Engineer: The site on the sigma 54 modulation/S30EA-like ribosomal protein from Cereibacter is largely a sheet, with small hydrophobic side chains scattered among charged ones. How does a helical minibinder cover the greasy parts without stranding the charges?

The target is MRIQINTDDNIDGVDSLTSRFEAEIAEGLSRFSDQITAVEVHLSDENAGKGGSDDKRCLLEARPTGAAPVAVRHQAATSDEALKGAVQKMQRKLQSELGRRNNAKGSPSIRDMDPL

The starting binder is SEEEEELEELQRIADKVRKVHRKFLKDRKKDGDGDEIAKKMKKDIKELRKLYKDVAKNRPKDPNVFTSLDYVGAYIEFLEWQYEDFLKKIKKAQ

Co-folded model of the target and the binder:
């Protein structure tokens, strides 16, 4: 499972922040790691508000092997909280999406399963 | 089938959403004119919203179509957040 983190701006000290966020994503999605080829994170890190506002924003994308990508959004007072909330939403979305594919698609005989 | 056509259209919209996002980030890095960047972003988001709405109003029932529509919608909403933040940023610099 490959993890890519993007921020809106180049911010000094971003290497330590990126490493912490990569670790949180890897841990939070670890049970799906065999079913996910890539995870991409987009963080909006605006310098507005000195706390107390929900102005940090996260878009988290995941690409299940052989399936359409999924995305979740979360906003919070800090980037850490925005990412944590997005990871929790992605856990639920992946569990639902992958469970649906195992059960609801038991016989795709009429559907076009040929990938190209 | 109707579902296959909807999935193909959503694939085209998803590709366009990602292109709009990359263009916005590239223009910001090139130190371009903030007002021109905002004008392009506003126009692109408006077009994406129209395309999204055209598919969404068909009330798709297929779960794969629904998942793809949800993906596109979530990404467009994120672009709208970035656009709003960018507007605040360029107005502060004036």
């Amino acid at each position: 499972m490959r993890i890519q983190i993007n921020t809106d701006d180049n911010i000094d000290g971003v290497d330590s922040l990126t490493s912490r966020f990569e670790a949180e994503i890897a841990e939070g999605l670890s049970r799906f790691s065999d079913q996910i080829t890539a995870v991409e994170v987009h963080l909006s890190d605006e310098n507005a508000g000195k706390g107390g506002s929900d102005d940090k924003r996260c878009l988290l994308e995941a690409r299940p092997t052989g399936a359409a990508p999924v995305a979740v959004r979360h906003q919070a007072a800090t980037s850490d909280e925005a990412l944590k909330g997005a990871v929790q939403k992605m856990q639920r979305k992946l569990q639902s999406e992958l469970g649906r594919r195992n059960n609801a698609k038991g016989s795709p005989s009429i559907r076009d399963m040929d990938p190209l | 089938s109707e579902e296959e056509e909807e999935l193909e259209e959503l694939q085209r919209i998803a590709d366009k959403v990602r292109k709009v996002h990359r263009k916005f980030l590239k223009d910001r890095k090139k130190d371009g004119d903030g007002d021109e960047i905002a004008k392009k972003m506003k126009k692109d988001i408006k077009e994406l919203r129209k395309l999204y709405k055209d598919v969404a109003k068909n009330r798709p029932k297929d779960p794969n179509v629904f998942t793809s529509l949800d993906y596109v919608g979530a990404y467009i909403e994120f672009l709208e957040w970035q656009y709003e933040d960018f507007l605040k940023k360029i107005k502060k610099a004036q």

Analyst: It lays its third helix across the sheet, with support from the first. All structures and outcomes here are computed predictions, with no binding measurements behind them. Each candidate edits the baseline, the best binder so far.

Engineer: What about asparagine in place of Leu25, isoleucine in place of Tyr71 and tyrosine in place of Phe78?

Analyst: Leu25 grazes target Asp8. Tyr71 hydrogen-bonds to target Glu61 and lies against Pro69, Val70 and Ala71, while Phe78 rests on the target's His42, Arg57, Cys58 and Leu59. The modelled interaction gets much weaker. No reliable pose emerges; either aromatic edit could be responsible.

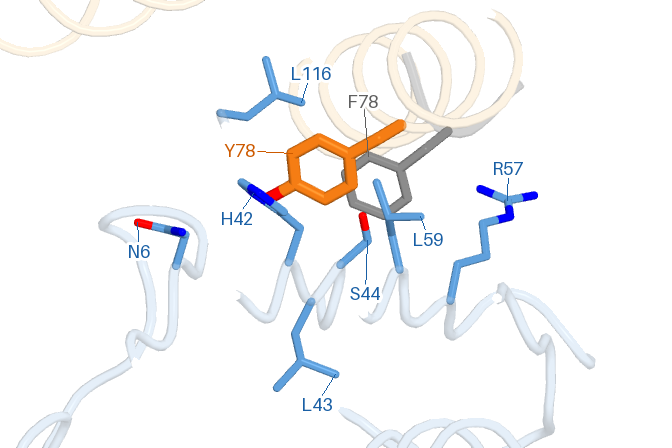
Tyrosine in place of Phe78 near target His42, Arg57 and Leu59, with the old side chain gray, the new orange and target residues blue. These views use one predicted model apiece and draw its polar contacts as dashes; the discussion ignores those that don't recur across predictions.

Engineer: And phenylalanine in place of Glu4, alanine in place of Asp70 and asparagine in place of Asp85?

Analyst: Glu4 has no lasting contact. Asp70 pairs with target Lys93, and Asp85 with target Arg57 while hydrogen-bonding to Ser44. The predicted effect is strongly negative. The binder has no dependable placement, plausibly because both salt bridges go.

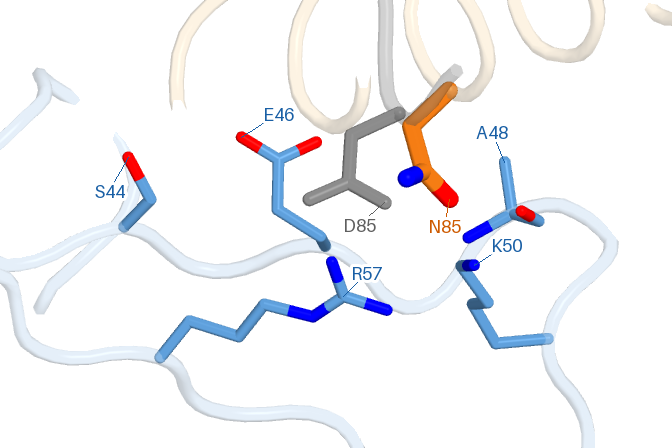
Asparagine in place of Asp85, near target Ser44, Glu46 and Arg57.

Engineer: Glutamine in place of Phe78, alone?

Analyst: That replaces the ring over target Cys58 and Leu59, and the candidate is predicted to bind far worse. Its pose is uncertain. A flexible, polar amide probably makes a poor cover for this patch.

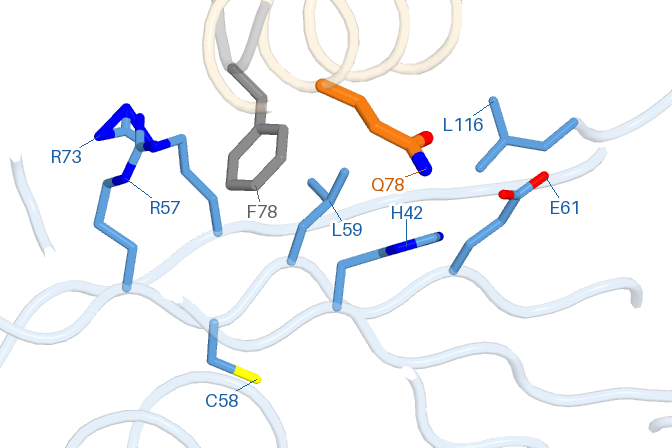
Glutamine in place of Phe78, near target His42, Cys58 and Leu59.

Engineer: How about glutamate in place of Leu25, arginine in place of Lys29 and serine in place of Thr67?

Analyst: Leu25 and Lys29 skim target Asp8 and Asn10, respectively; Thr67 hydrogen-bonds to target Glu97 and Arg100. The predicted effect is about neutral, so the baseline stays. In a different pose, Glu25 pairs with target Arg63, Arg29 holds nothing steadily and Ser67 brushes target Met113. Gains and losses may cancel.

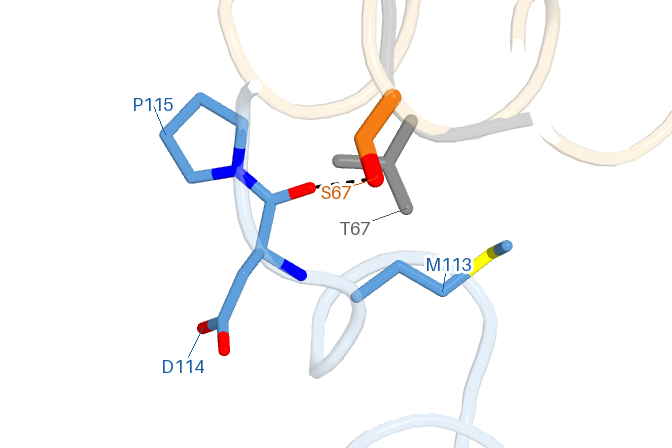
Serine in place of Thr67 near target Met113, with the old binder laid onto the new pose.

Engineer: Threonine in place of both Pro63 and Ser68, with histidine in place of Tyr75?

Analyst: Pro63 leans on target Arg100, Ser68 grazes target Ala68, and Tyr75 covers target Leu59 and Glu61. This candidate underperforms in silico. The threonines keep those contacts, and His75 stays on Leu59 and hydrogen-bonds to Glu61, but binder His21 leaves target His42 and binder Phe78 leaves target Cys58. The smaller ring may loosen neighbouring packing.

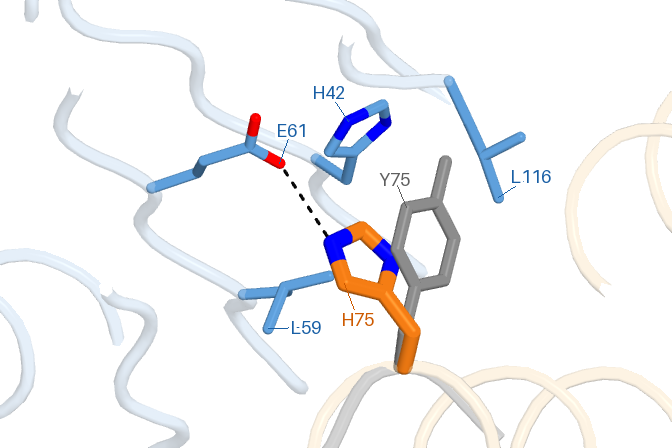
Histidine in place of Tyr75, near target Leu59 and Glu61.

Engineer: What does leucine in place of Gln82 do?

Analyst: Gln82 hydrogen-bonds to target Asp8. The modelled interaction gets stronger, and this becomes the baseline. Leu82 only brushes target Ser44, and binder Pro63 comes off target Arg100, so contacts don't explain the gain. Leucine may favor the helix or cost less to pull from water.

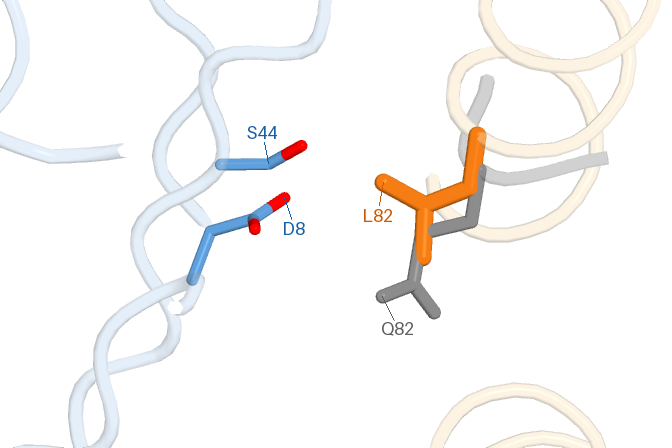
Leucine in place of Gln82, near target Asp8 and Ser44.

Engineer: And tryptophan in place of Phe78?

Analyst: Phe78 now touches target Arg73 as well as its original patch. The candidate is predicted to bind worse. Trp78 keeps the patch and reaches target Leu43 but not Arg73, and binder Arg28 loses a salt bridge to target Glu46. The larger ring may disturb the fit.

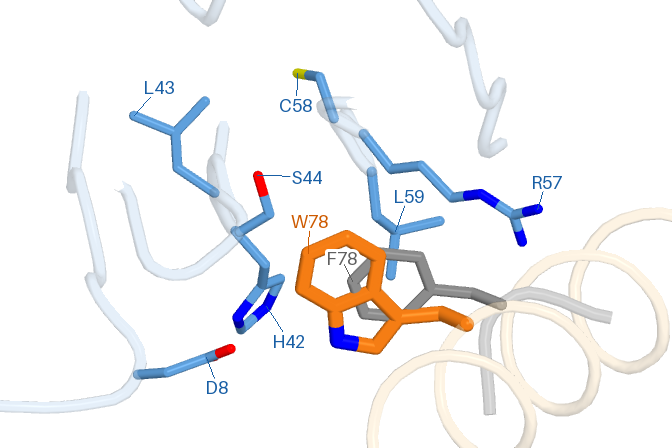
Tryptophan in place of Phe78, near target His42, Leu43 and Leu59.

Engineer: Methionine in place of Asn64, with glycine in place of both Thr67 and Glu77?

Analyst: Asn64 skims target Ala68, Thr67 touches it and hydrogen-bonds to target Glu97, and Glu77 pairs with target Arg73. The predicted effect is positive, and all three edits carry forward. Met64 settles on target Ala67 and Ala68, the glycines make only glancing contact, and binder Phe66 gains target Met113. Nonpolar packing may outweigh the lost polar bonds, though no edit is isolated.

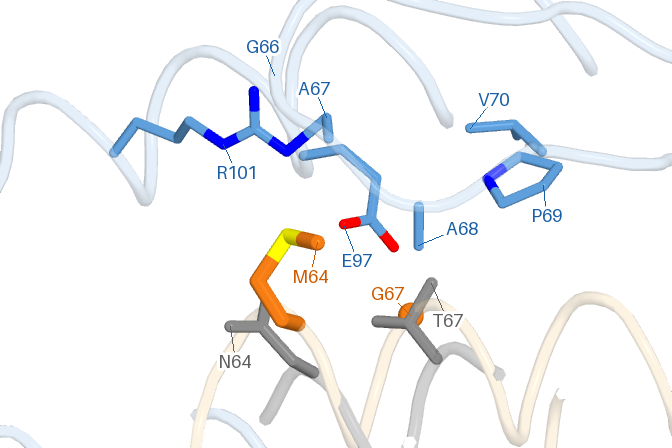
Glycine in place of Thr67 and methionine in place of Asn64, near target Ala67, Ala68 and Glu97.

Engineer: What about leucine in place of both Met64 and Tyr71?

Analyst: Met64 covers those target alanines, and Tyr71 spans target Pro69 to Ala71 while bonding to Glu61. The modelled interaction weakens sharply. Leu64 retains only target Ala68; Leu71 loses target Val70 and the hydrogen bond. Tyrosine's reach and hydroxyl probably matter, though both edits reduce contact.

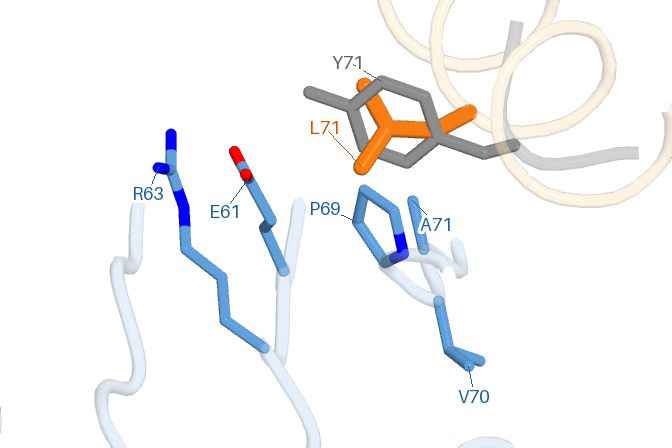
Leucine in place of Tyr71, near target Glu61, Pro69 and Ala71.

Engineer: Proline in place of Gly77, and serine in place of both Phe78 and Trp81?

Analyst: Gly77 grazes target Arg73, Phe78 covers the target's Leu59 patch, and Trp81 lies across target Arg57, Arg73, His74 and Gln75. The candidate underperforms badly in silico. No credible pose remains. Serines cannot replace those broad rings, and proline may kink the helix.

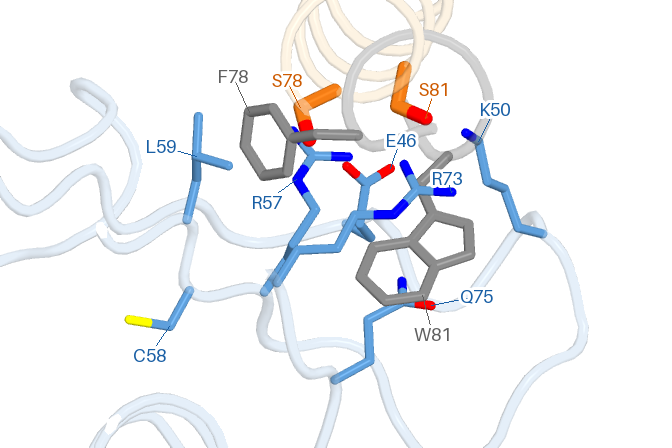
Serine in place of Phe78 and Trp81, near target Arg57, Leu59 and Arg73.

Engineer: Tyrosine in place of Ser68 and glutamate in place of Ala74?

Analyst: Ser68 hardly reaches target Ala68, and Ala74 sits on target Ala71. This candidate is predicted to bind better and becomes the baseline. Tyr68 lies on target Ala68 and Pro69. Glu74 keeps Ala71 and adds a salt bridge and backbone hydrogen bonding with target Arg73, which binder Glu77 once paired with. Binder Lys92 gains target Lys50, while binder Phe66 leaves target Met113. Both loop coverage and charge pairing plausibly help.

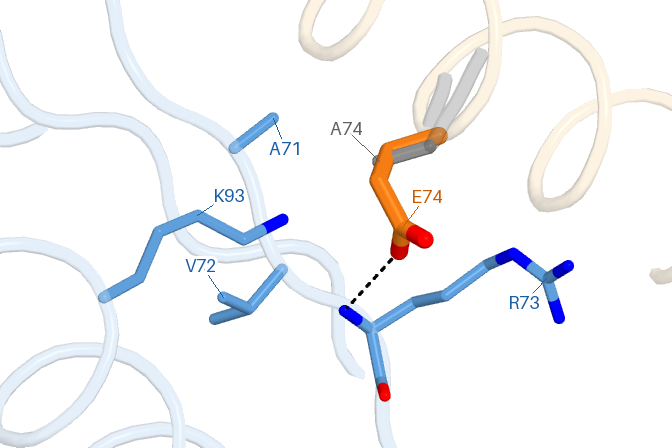
Glutamate in place of Ala74, near target Ala71 and Arg73.

Engineer: Histidine in place of Arg28, with asparagine in place of both Asp70 and Asp85?

Analyst: Arg28 forms salt bridges with target Asp8 and Glu46, Asp70 with target Lys93, and Asp85 with target Arg57. The predicted effect is heavily negative. The pose shifts, His28 and Asn70 lack steady partners, and Asn85 hydrogen-bonds to Arg57. Asparagine has nearly aspartate's shape, which suggests that charge matters, collectively at least.

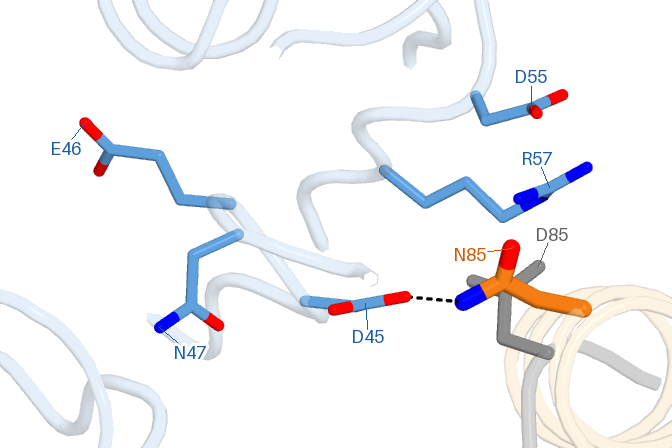
Asparagine in place of Asp85, near target Glu46, Asn47 and Arg57.

Engineer: Lysine in place of Arg28, alanine in place of Phe78 and proline in place of Lys92?

Analyst: Arg28 bridges target Asp8 and Glu46, Phe78 spans target His42 and Arg57 to Leu59, and Lys92 meets target Lys50. The modelled interaction gets weaker. Lys28 keeps only Asp8, Ala78 touches target Leu59 and Arg73, and Pro92 loses contact. Reduced coverage is a likely cost, though a pose survives here, unlike with glutamine at binder position 78.

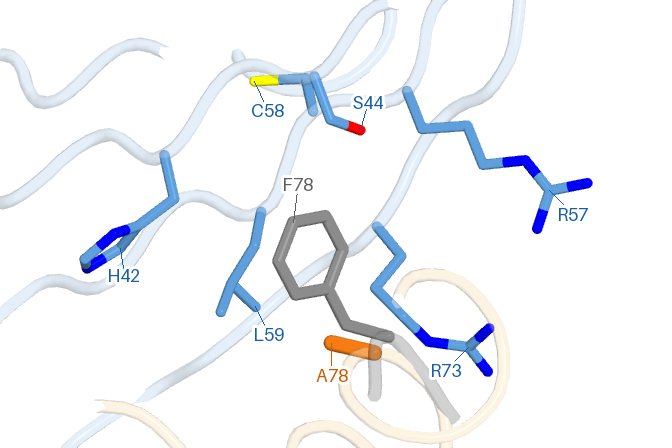
Alanine in place of Phe78, near target His42, Leu59 and Arg73.

Engineer: Leucine in place of Met64, glutamine in place of Phe66 and phenylalanine in place of Leu82?

Analyst: Met64 rests on target Ala67 and Ala68, Phe66 skims target Arg100, and Leu82 skims target Ser44 and Glu46. Predicted binding is essentially unchanged, and the baseline holds. Leu64 keeps both alanines; Gln66 and Phe82 have no stable partners. Leucine seems tolerated at 64, pointing to the Tyr71 edit as the main cost in the earlier double-leucine candidate.

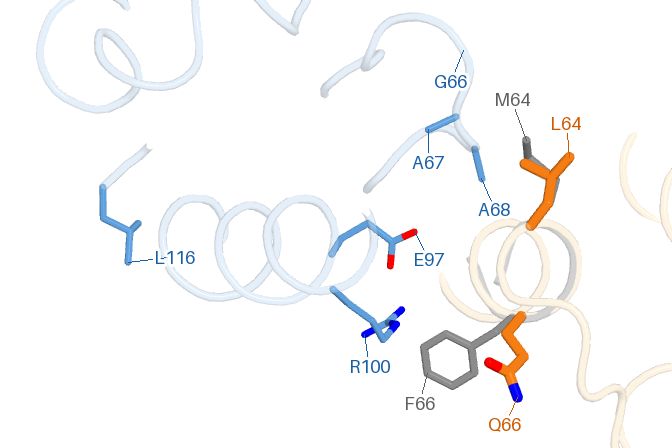
Leucine in place of Met64 and glutamine in place of Phe66, near target Ala67, Ala68 and Arg100.

Engineer: Tryptophan in place of both Phe66 and Tyr68?

Analyst: Phe66 just reaches target Arg100, and Tyr68 covers target Ala68 and Pro69. The candidate performs about level in silico, so neither edit is kept. Trp68 covers the same residues and Trp66 brushes target Pro115. Extra bulk apparently finds little more to cover.

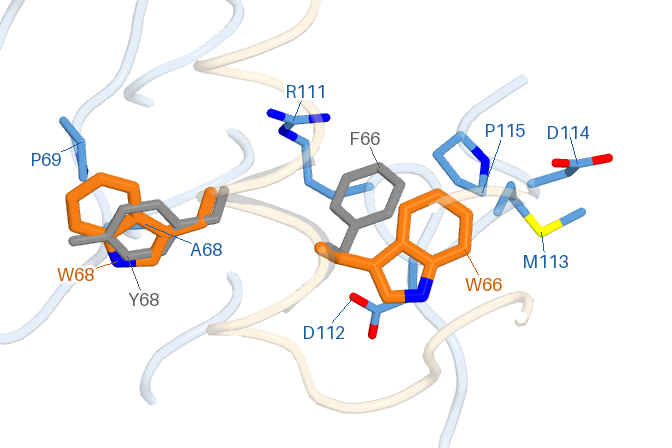
Tryptophan in place of Tyr68 and Phe66, near target Ala68, Pro69 and Pro115.

Engineer: Glutamate in place of Arg28, histidine in place of Tyr71 and glycine in place of Phe78?

Analyst: Arg28 pairs with target Asp8 and Glu46, Tyr71 bonds to target Glu61, and Phe78 covers target Leu59. Predicted binding is far worse. The placement is unresolved. Reversed charge beside acids, a shorter ring and a missing side chain could each contribute.

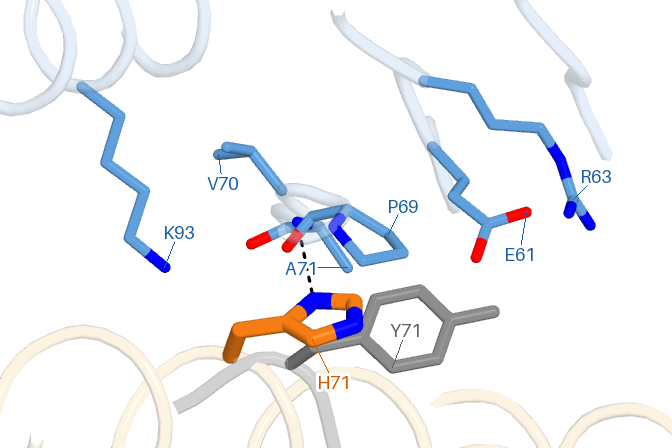
Histidine in place of Tyr71, near target Glu61, Pro69 and Ala71.

Engineer: And glutamine in place of Phe66 by itself?

Analyst: Phe66 has only its fleeting contact with target Arg100. The modelled interaction hardly changes, and the baseline stands. Gln66 makes no lasting contact, suggesting this position contributes little.

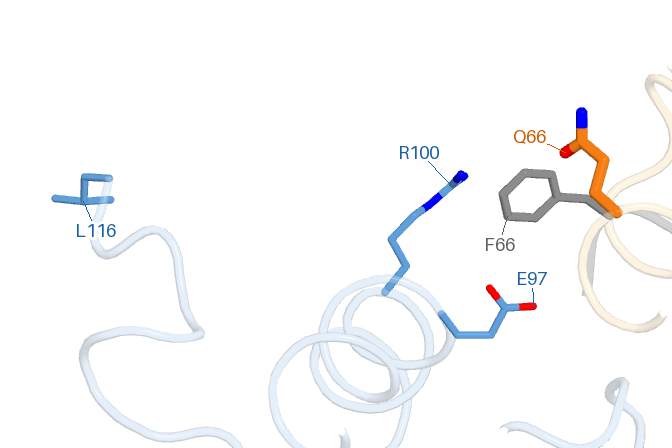
Glutamine in place of Phe66, near target Glu97 and Arg100.

Engineer: Which design comes out best overall?

Analyst: The one carrying Met64, Gly67, Tyr68, Glu74, Gly77 and Leu82. It is predicted to bind far better than the start, with a confidently modelled interface.

Its sequence is SEEEEELEELQRIADKVRKVHRKFLKDRKKDGDGDEIAKKMKKDIKELRKLYKDVAKNRPKDPMVFGYLDYVGEYIGFLEWLYEDFLKKIKKAQ

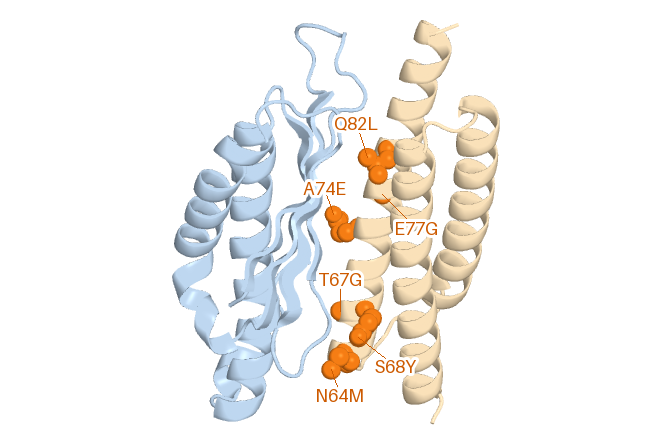
The final complex, with the target pale blue, the binder pale orange and side chains that differ from the start as orange spheres.

Engineer: So what does this target want from a binder?

Analyst: The predictions favor an aromatic row across the sheet. The clearest case is binder Phe78 over target His42, Cys58 and Leu59, where both glutamine and tryptophan cost predicted binding. Combined edits also support binder Tyr71 reaching target Glu61, Tyr75 over target Leu59 and, less directly, Trp81 across the target's arginines. The target's Ala67 to Pro69 loop appears to suit methionine or leucine at binder position 64 and an aromatic at 68.

Around that core, they favor complementary charges: binder Asp70, Glu74 and Asp85 facing target Lys93, Arg73 and Arg57, respectively, and binder Arg28 facing target Asp8 and Glu46. Leucine is preferred to glutamine at binder position 82, while 66 is permissive. Avoid shrinking the central rings, enlarging Phe78 or neutralizing several salt bridges together.